The target is a winged helix DNA-binding domain-containing protein, possibly just one domain of it. The site is a mostly helical surface where hydrophobic side chains lie among charged ones, and the binder is a nanobody. Everything said here about structures and binding is computed, not measured.

Target sequence: MKNPIENLNKIFDSRIRLGIMSAVMVNEGLNFNELKELIEVTDGNLASHLKTLEENEFIKVKKGFIGRKTNTTYSITKTGEKAFRTHLEALEQMIRKLG

Starting nanobody: EVQLVESGGGQVETGGSLRLSCQASGSTFSILLMAWFRQRPGKEREFVATIISVINITTYGSSVKGRFTISRDNAKSTVYLQMNSLKPEDTAVYYCYALTTSSNSWGQGTQVTVSS

Predicted structure:
Amino acid sequence: MKNPIENLNKIFDSRIRLGIMSAVMVNEGLNFNELKELIEVTDGNLASHLKTLEENEFIKVKKGFIGRKTNTTYSITKTGEKAFRTHLEALEQMIRKLG
Amino acid sequence: EVQLVESGGGQVETGGSLRLSCQASGSTFSILLMAWFRQRPGKEREFVATIISVINITTYGSSVKGRFTISRDNAKSTVYLQMNSLKPEDTAVYYCYALTTSSNSWGQGTQVTVSS
Repeated sequence: MKNPIENLNKIFDSRIRLGIMSAVMVNEGLNFNELKELIEVTDGNLASHLKTLEENEFIKVKKGFIGRKTNTTYSITKTGEKAFRTHLEALEQMIRKLG
Repeated sequence: EVQLVESGGGQVETGGSLRLSCQASGSTFSILLMAWFRQRPGKEREFVATIISVINITTYGSSVKGRFTISRDNAKSTVYLQMNSLKPEDTAVYYCYALTTSSNSWGQGTQVTVSS
């Protein structure tokens, strides 16, 4: 691999999506409100970013209940974990070349 | 292989501040993300904060947001947790964590005790 830019993933060109991946990488299952609190953004865009990650199979959605209330949780997939690591490796290689 | 050593724990009064340090050694170029977790008495270990090492994107647990700040040294070997406005509920063993290219690593933990 000669150019780490070629290993950057367009799905991770968003600060919000990187934040979501960071959170789900280290936490086992998070609901929408937990993610909203963890990621300091307006909630108008959080749902769209989660949908993008789900469509790319980087996160999965599990529907269940807390008591009688529905609860949707988001967790990282093996595909998402691999993609996230690869992207971060590319960023690290780019930064080491600049420093 | 990455080794992590936490320091800076201790006893402090409610409302006080402490700064935790986590020094990484070994193959530190393999570190992609660093984090702090804590384990309060009688509770499961819980997430406190993360930082993506190379671009300083940070994420915080809801109970510490606005009070705690994760940061890193420009040399990339040390990560800090600045803890302000401490409460008795923040009493815990704090653990440093590193996600590497192939695995993850944990420190041995440092005790923080917040007295009334």

Numbering is sequential along each chain, not by an antibody scheme. Edits are always to the binder, and the residues they contact are the target's. Each mutant is compared with the parent sequence, meaning the best design so far.

What does T59->L + N104->K do, given that T59 in CDR2 rests on target L38 and N104 in CDR3 has no steady partner? Computed binding goes up sharply, and this mutant becomes the parent sequence. L59 lies against G19, S22, A23 and I39, while K104 grazes M25, E81 and R85. Leucine probably fills the space beside those small residues, and lysine may suit the acidic E81, but the credit cannot be divided.

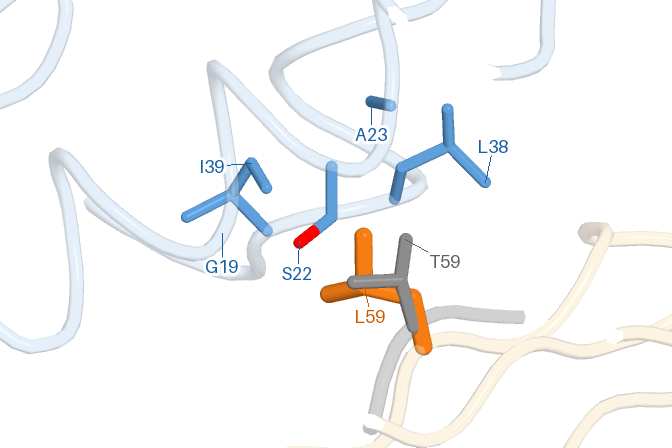
T59->L beside target G19, S22, A23, L38 and I39, with the old side chain gray, the new one orange and the target's residues blue. Here and below, any dashes link polar atoms that lie close in one sampled model; some don't hold up in repeat predictions, and the text doesn't count them.

F29 in CDR1 brushes target R96, and the backbone of T100 in CDR3 hydrogen-bonds to R85. How does F29->L + T100->I fare? It is expected to hurt. L29 only skims E92 and R96, I100 keeps the backbone bond, and binder L33 loses target F84. Such small shifts leave the cause unclear.

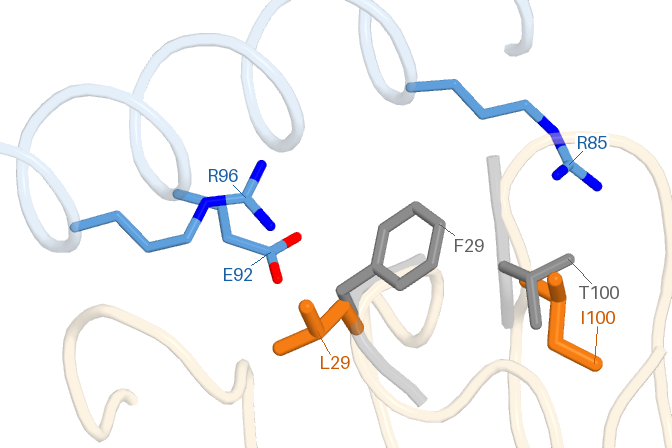
T100->I and F29->L with target R85, E92 and R96.

What follows from S102->D + S103->P, at two CDR3 serines that just reach target R85? Computed binding goes down steeply, and the mutant cannot be placed reliably on the target. Proline restricts the backbone and may distort the loop, though the aspartate could also be responsible.

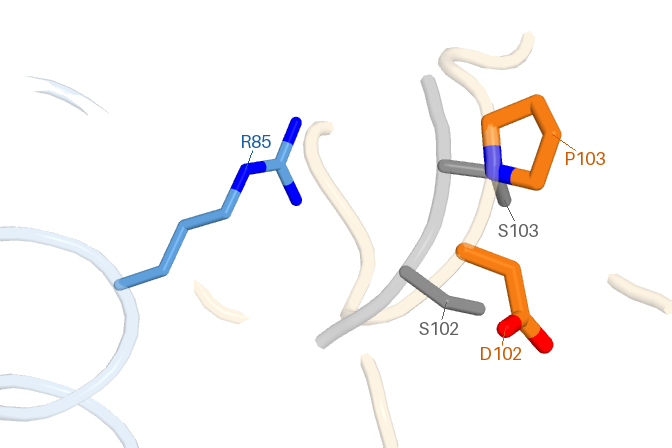
S102->D and S103->P near target R85.

I52 in CDR2 sits against target L88, and K104 grazes M25, E81 and R85. What about I52->M + K104->I? The pair is expected to hurt badly, and no dependable pose emerges. Flexible methionine may fit less well than branched isoleucine, or the lost charge at 104 may matter.

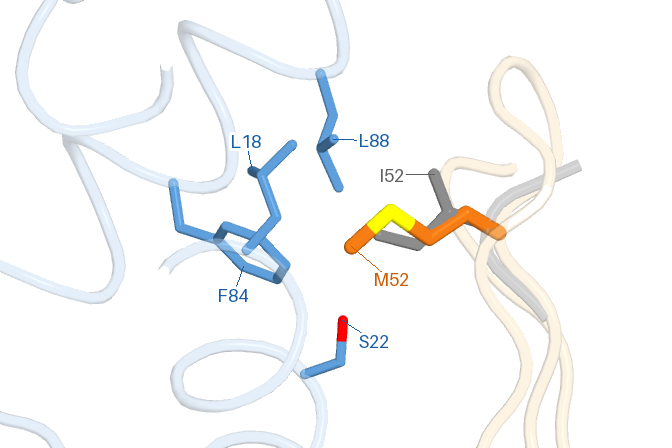
I52->M with target L18, S22, F84 and L88.

How does L59->Y + L99->G compare, when L59 covers target G19, S22, A23 and I39, and L99 in CDR3 meets M25, F84 and R85? Computed binding goes far down. Y59 hydrogen-bonds to the backbone of R15 and G19 and touches G19, S22 and L38, but leaves A23 and I39. G99 holds nothing steadily, and binder I57 loses target L18. The new bonds apparently cannot repay the lost hydrophobic contact.

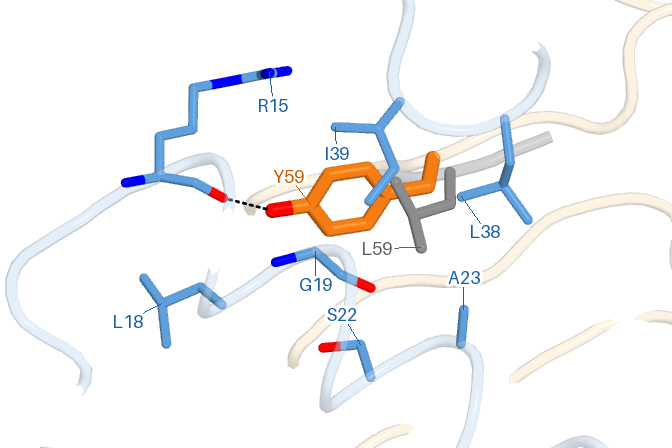
L59->Y among target R15, L18, G19, S22, A23, L38 and I39.

Where does L99->H + T101->I lead? L99 meets target M25, F84 and R85, while T101 touches E89 and bonds to R85 through its backbone. Computed binding goes down. H99 hydrogen-bonds to E81 and the M25 backbone but leaves F84 and R85, and I101 merely leans on R85. Losing the leucine's fit or the backbone bond could explain the drop.

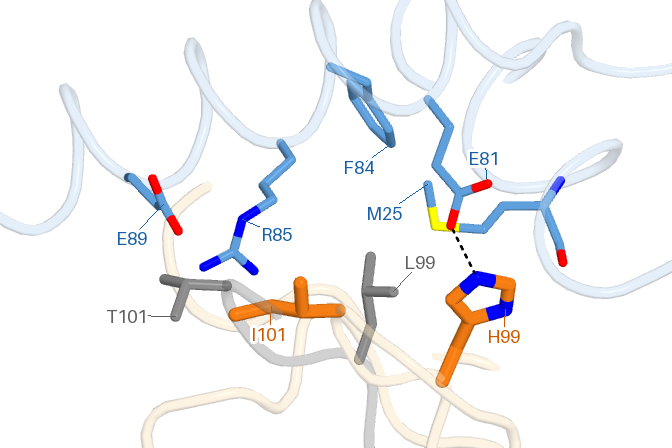
L99->H and T101->I with target M25, E81, F84, R85 and E89.

L32 in CDR1 nestles among target R85, L88 and E89, and K104 lies near E81. What is the effect of L32->F + K104->S? It is expected to hurt greatly, with no trustworthy placement on the target. The ring may be too bulky for that space, and serine again removes the charge at 104.

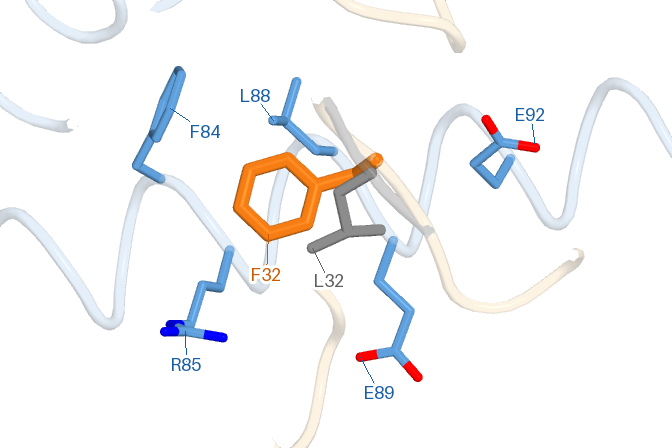
L32->F, laid onto the parent's pose, with target F84, R85, L88, E89 and E92.

What happens with Y97->W + S102->T in CDR3, where Y97 lies on target V26 and S102 grazes R85? Computed binding goes up, and both edits join the parent sequence. Each new residue keeps its predecessor's partner. Binder F29 settles onto target R96, while binder L33 loses S22 and F84. The larger ring may cover V26 better, but the contacts do not establish why the pair helps.

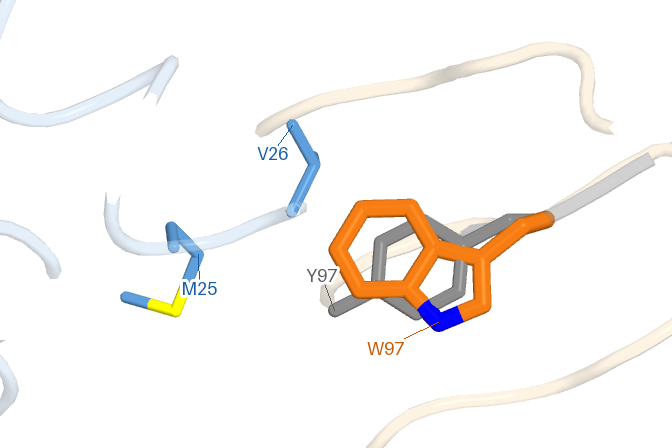
Y97->W beside target M25 and V26.

With L32 against target R85, L88 and E89, and L99 against M25 and R85, how does L32->I + L99->R do? It is expected to hurt. R99 forms a salt bridge with E81 and bonds to the M25 backbone, but I32 touches M25 and R85 and leaves L88 and E89. Binder T100 and T101 lose their backbone bonds to R85, which probably costs more than the salt bridge returns.

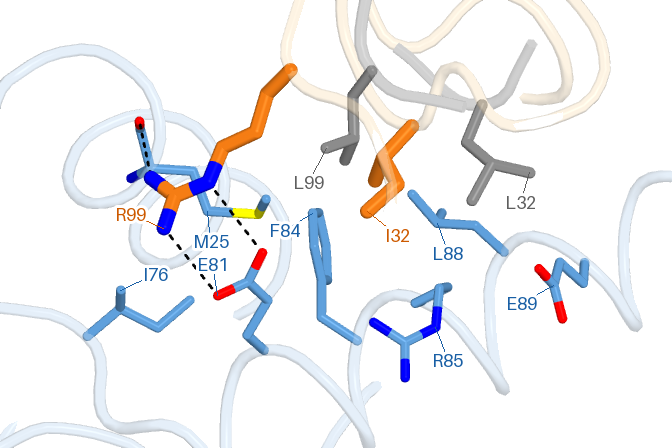
L32->I and L99->R with target M25, I76, E81, F84, R85, L88 and E89.

F29 now rests on target R96 and bonds to it through the backbone, and K104 still skims M25, E81 and R85. What comes of F29->S + K104->E? Computed binding goes down a long way. S29 touches R96 without the bond, and E104 finds no steady partner. Repulsion from target E81 is a plausible contributor.

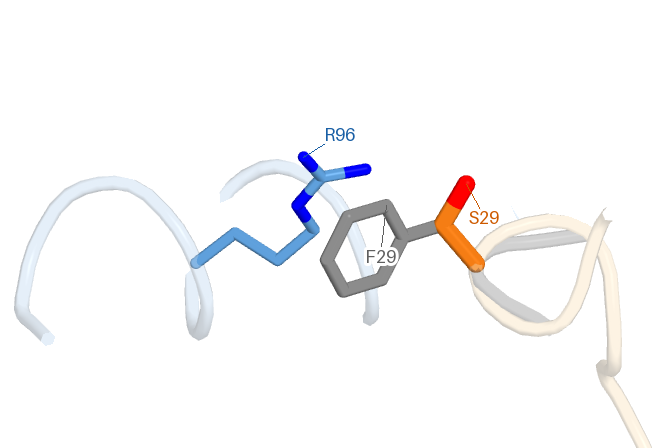
F29->S beside target R96.

And F29->S + L59->T, replacing the ring on target R96 and the leucine on S22, A23 and I39? This is expected to hurt. S29 keeps only the backbone bond to R96, and T59 reaches only G19, so lost nonpolar contact is the likely cost. Since this mutant shares F29->S yet falls less, K104->E probably added to the previous loss.

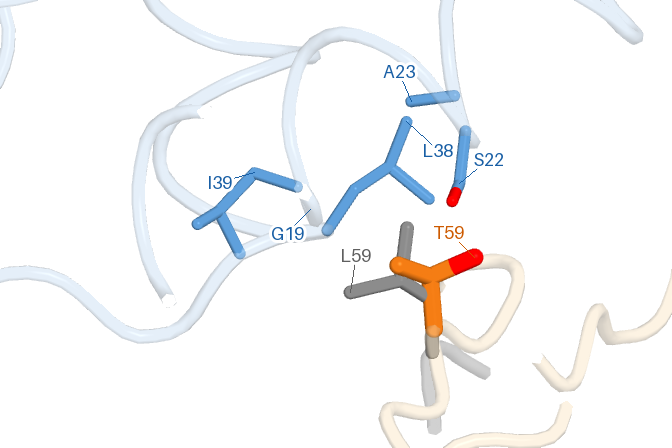
L59->T with target G19, S22, A23, L38 and I39.

What does L33->T + K104->R bring, where L33 in CDR1 contacts target M25 and K104 lightly meets M25, E81 and R85? Computed binding stays about level, and the parent sequence is retained. T33 just reaches L88. R104 makes a salt bridge with E81 but also approaches the like-charged R85. These effects may cancel, and the result fits a preference for positive charge at 104.

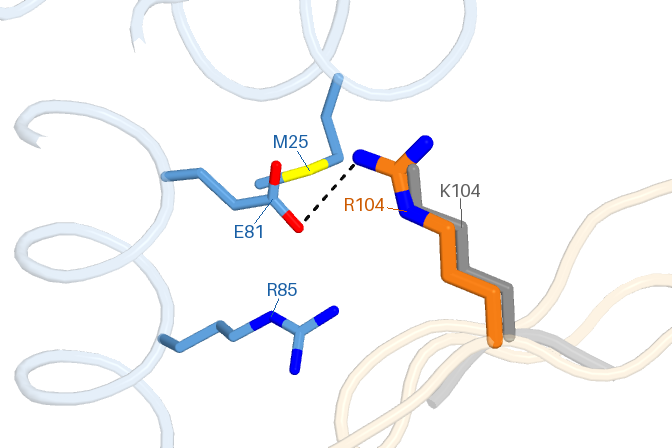
K104->R with target M25, E81 and R85.

T50 in CDR2 brushes target S22 and V26, and K104 remains near E81. How does T50->D + K104->L turn out? Computed binding goes down heavily. D50 hydrogen-bonds to S22, L104 has no lasting contact, and binder F29 loses target R96. Placing a carboxylate near hydrophobic V26 may be costly, as may removing the charge at 104.

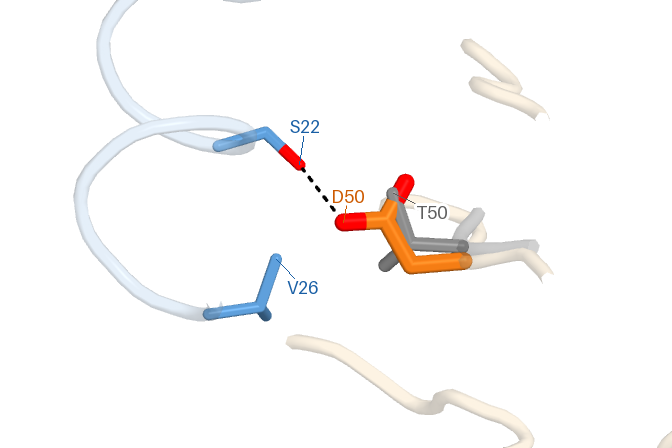
T50->D beside target S22 and V26.

What about I57->D + T100->D, given that I57 in CDR2 lies across target R15 and L18 and the T100 backbone bonds to R85? The mutant is expected to hurt. D57 gains a salt bridge with R15 but gives up L18, and binder I55 loses target L91. D100 keeps the backbone bond. Hydrophobic cover of L18 may be worth more than an ion pair that competes with water.

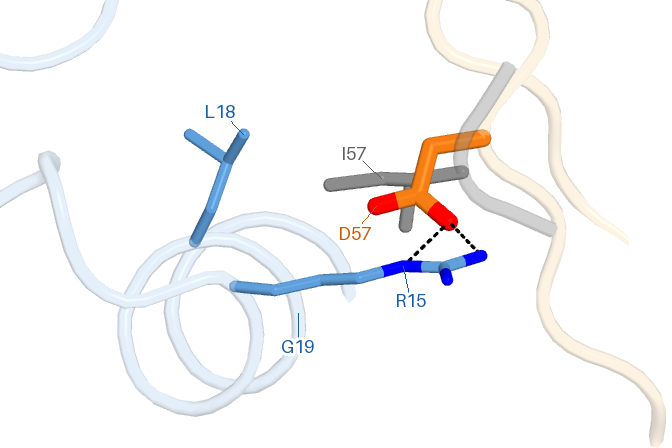
I57->D with target R15, L18 and G19.

How does T28->V + I57->E perform, when T28 in CDR1 has no steady partner and I57 spans target R15 and L18? Computed binding goes down. Neither new residue makes a stable contact. Because position 28 is off the interface either way, losing the isoleucine is the likelier cause.

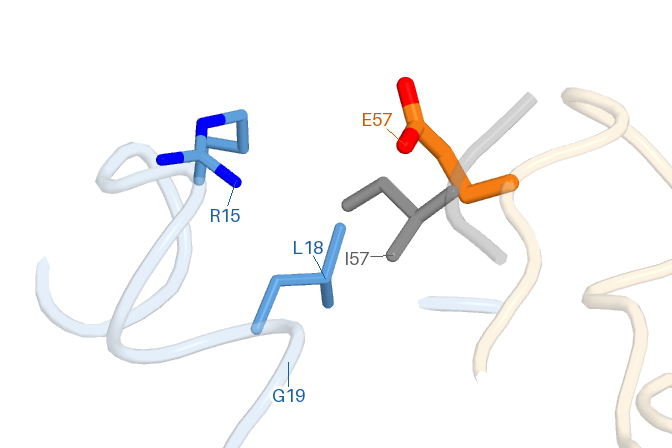
I57->E with target R15, L18 and G19.

L59 covers target S22, A23 and I39, and L99 meets M25 and R85. What does L59->E + L99->E do? It is expected to hurt severely, and the predicted pose becomes unreliable. Both edits put charge against largely nonpolar surface, where shedding water is probably expensive.

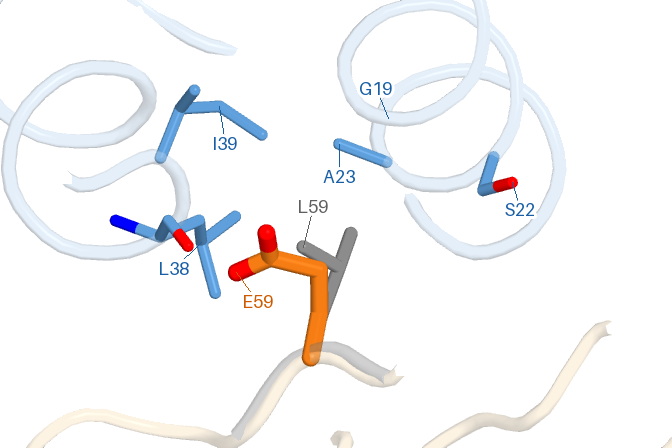
L59->E, laid onto the parent's pose, with target G19, S22, A23, L38 and I39.

What results from L32->R + I57->V, with L32 among target R85, L88 and E89, and I57 on R15 and L18? Computed binding goes down sharply. R32 keeps L88 and E89 but not R85, V57 keeps only R15, and binder T101 loses target E89. Arginine may be repelled by R85, and valine seems too short to reach L18.

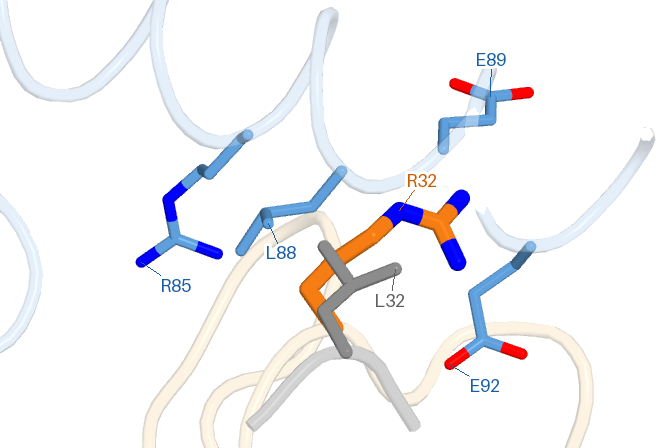
L32->R with target R85, L88, E89 and E92.

L33 contacts target M25, and S53 in CDR2 skims E92. How does L33->Q + S53->T fare? It is expected to help, and both edits are kept. Q33 touches S22 and M25 and hydrogen-bonds to the S22 backbone, while T53 has no steady partner. Binder I52 gains target L18 and S22, and binder L99 regains F84. Glutamine is the likelier contributor, adding a polar bond while keeping M25, though it is never tested alone.

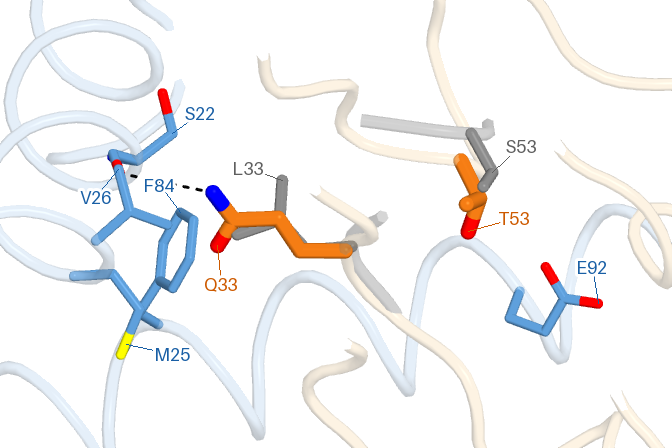
L33->Q and S53->T with target S22, M25, V26, F84 and E92.

That mutant is the best overall, with a confidently modelled interface and computed binding far above the start. It carries L33->Q + S53->T + T59->L + Y97->W + S102->T + N104->K.

Final nanobody: EVQLVESGGGQVETGGSLRLSCQASGSTFSILQMAWFRQRPGKEREFVATIITVINITLYGSSVKGRFTISRDNAKSTVYLQMNSLKPEDTAVYYCWALTTTSKSWGQGTQVTVSS

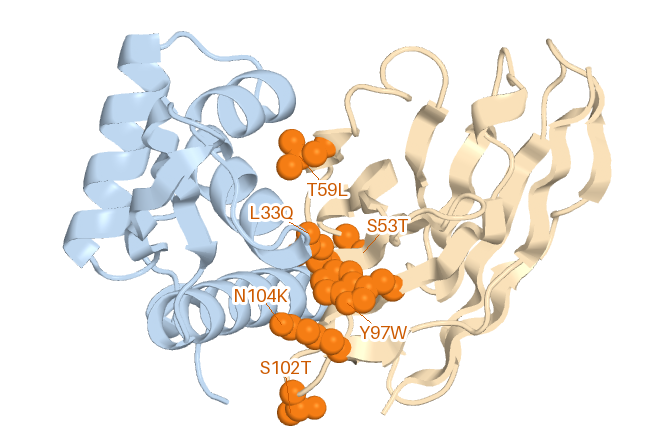
The final complex, with the target pale blue, the binder pale orange and the side chains that differ from the start as orange spheres.

Since every mutant combines edits, preferences at single positions remain inferences. The predictions favor aliphatic binder residues across the middle of the site: L32 on target R85, L88 and E89; I52 on L18, S22, F84 and L88; I57 on R15 and L18; L59 on S22, A23 and I39; and L99 on M25, F84 and R85. Binder V54, never edited, covers target L91, E92 and I95. Aromatic binder residues F37, F47 and W97 surround target V26, and binder F29 rests on R96.

Among polar contacts, the predictions favor binder Q33 bonding to the target S22 backbone, a CDR3 shape that lets the T100 and T101 backbone reach target R85, and a positive residue at 104, where the final lysine pairs with target E81. The unedited binder K65 and K76 add salt bridges to target E40 and E92. The predictions argue against uncharged or acidic replacements at 104, charge at 32, 50, 57, 59 or 99, aromatic bulk at 32 or 59, shortening 29, 57, 59 or 99, and possibly proline at 103. Above all, they disfavor trading a well-seated hydrophobic contact for a hydrogen bond or salt bridge.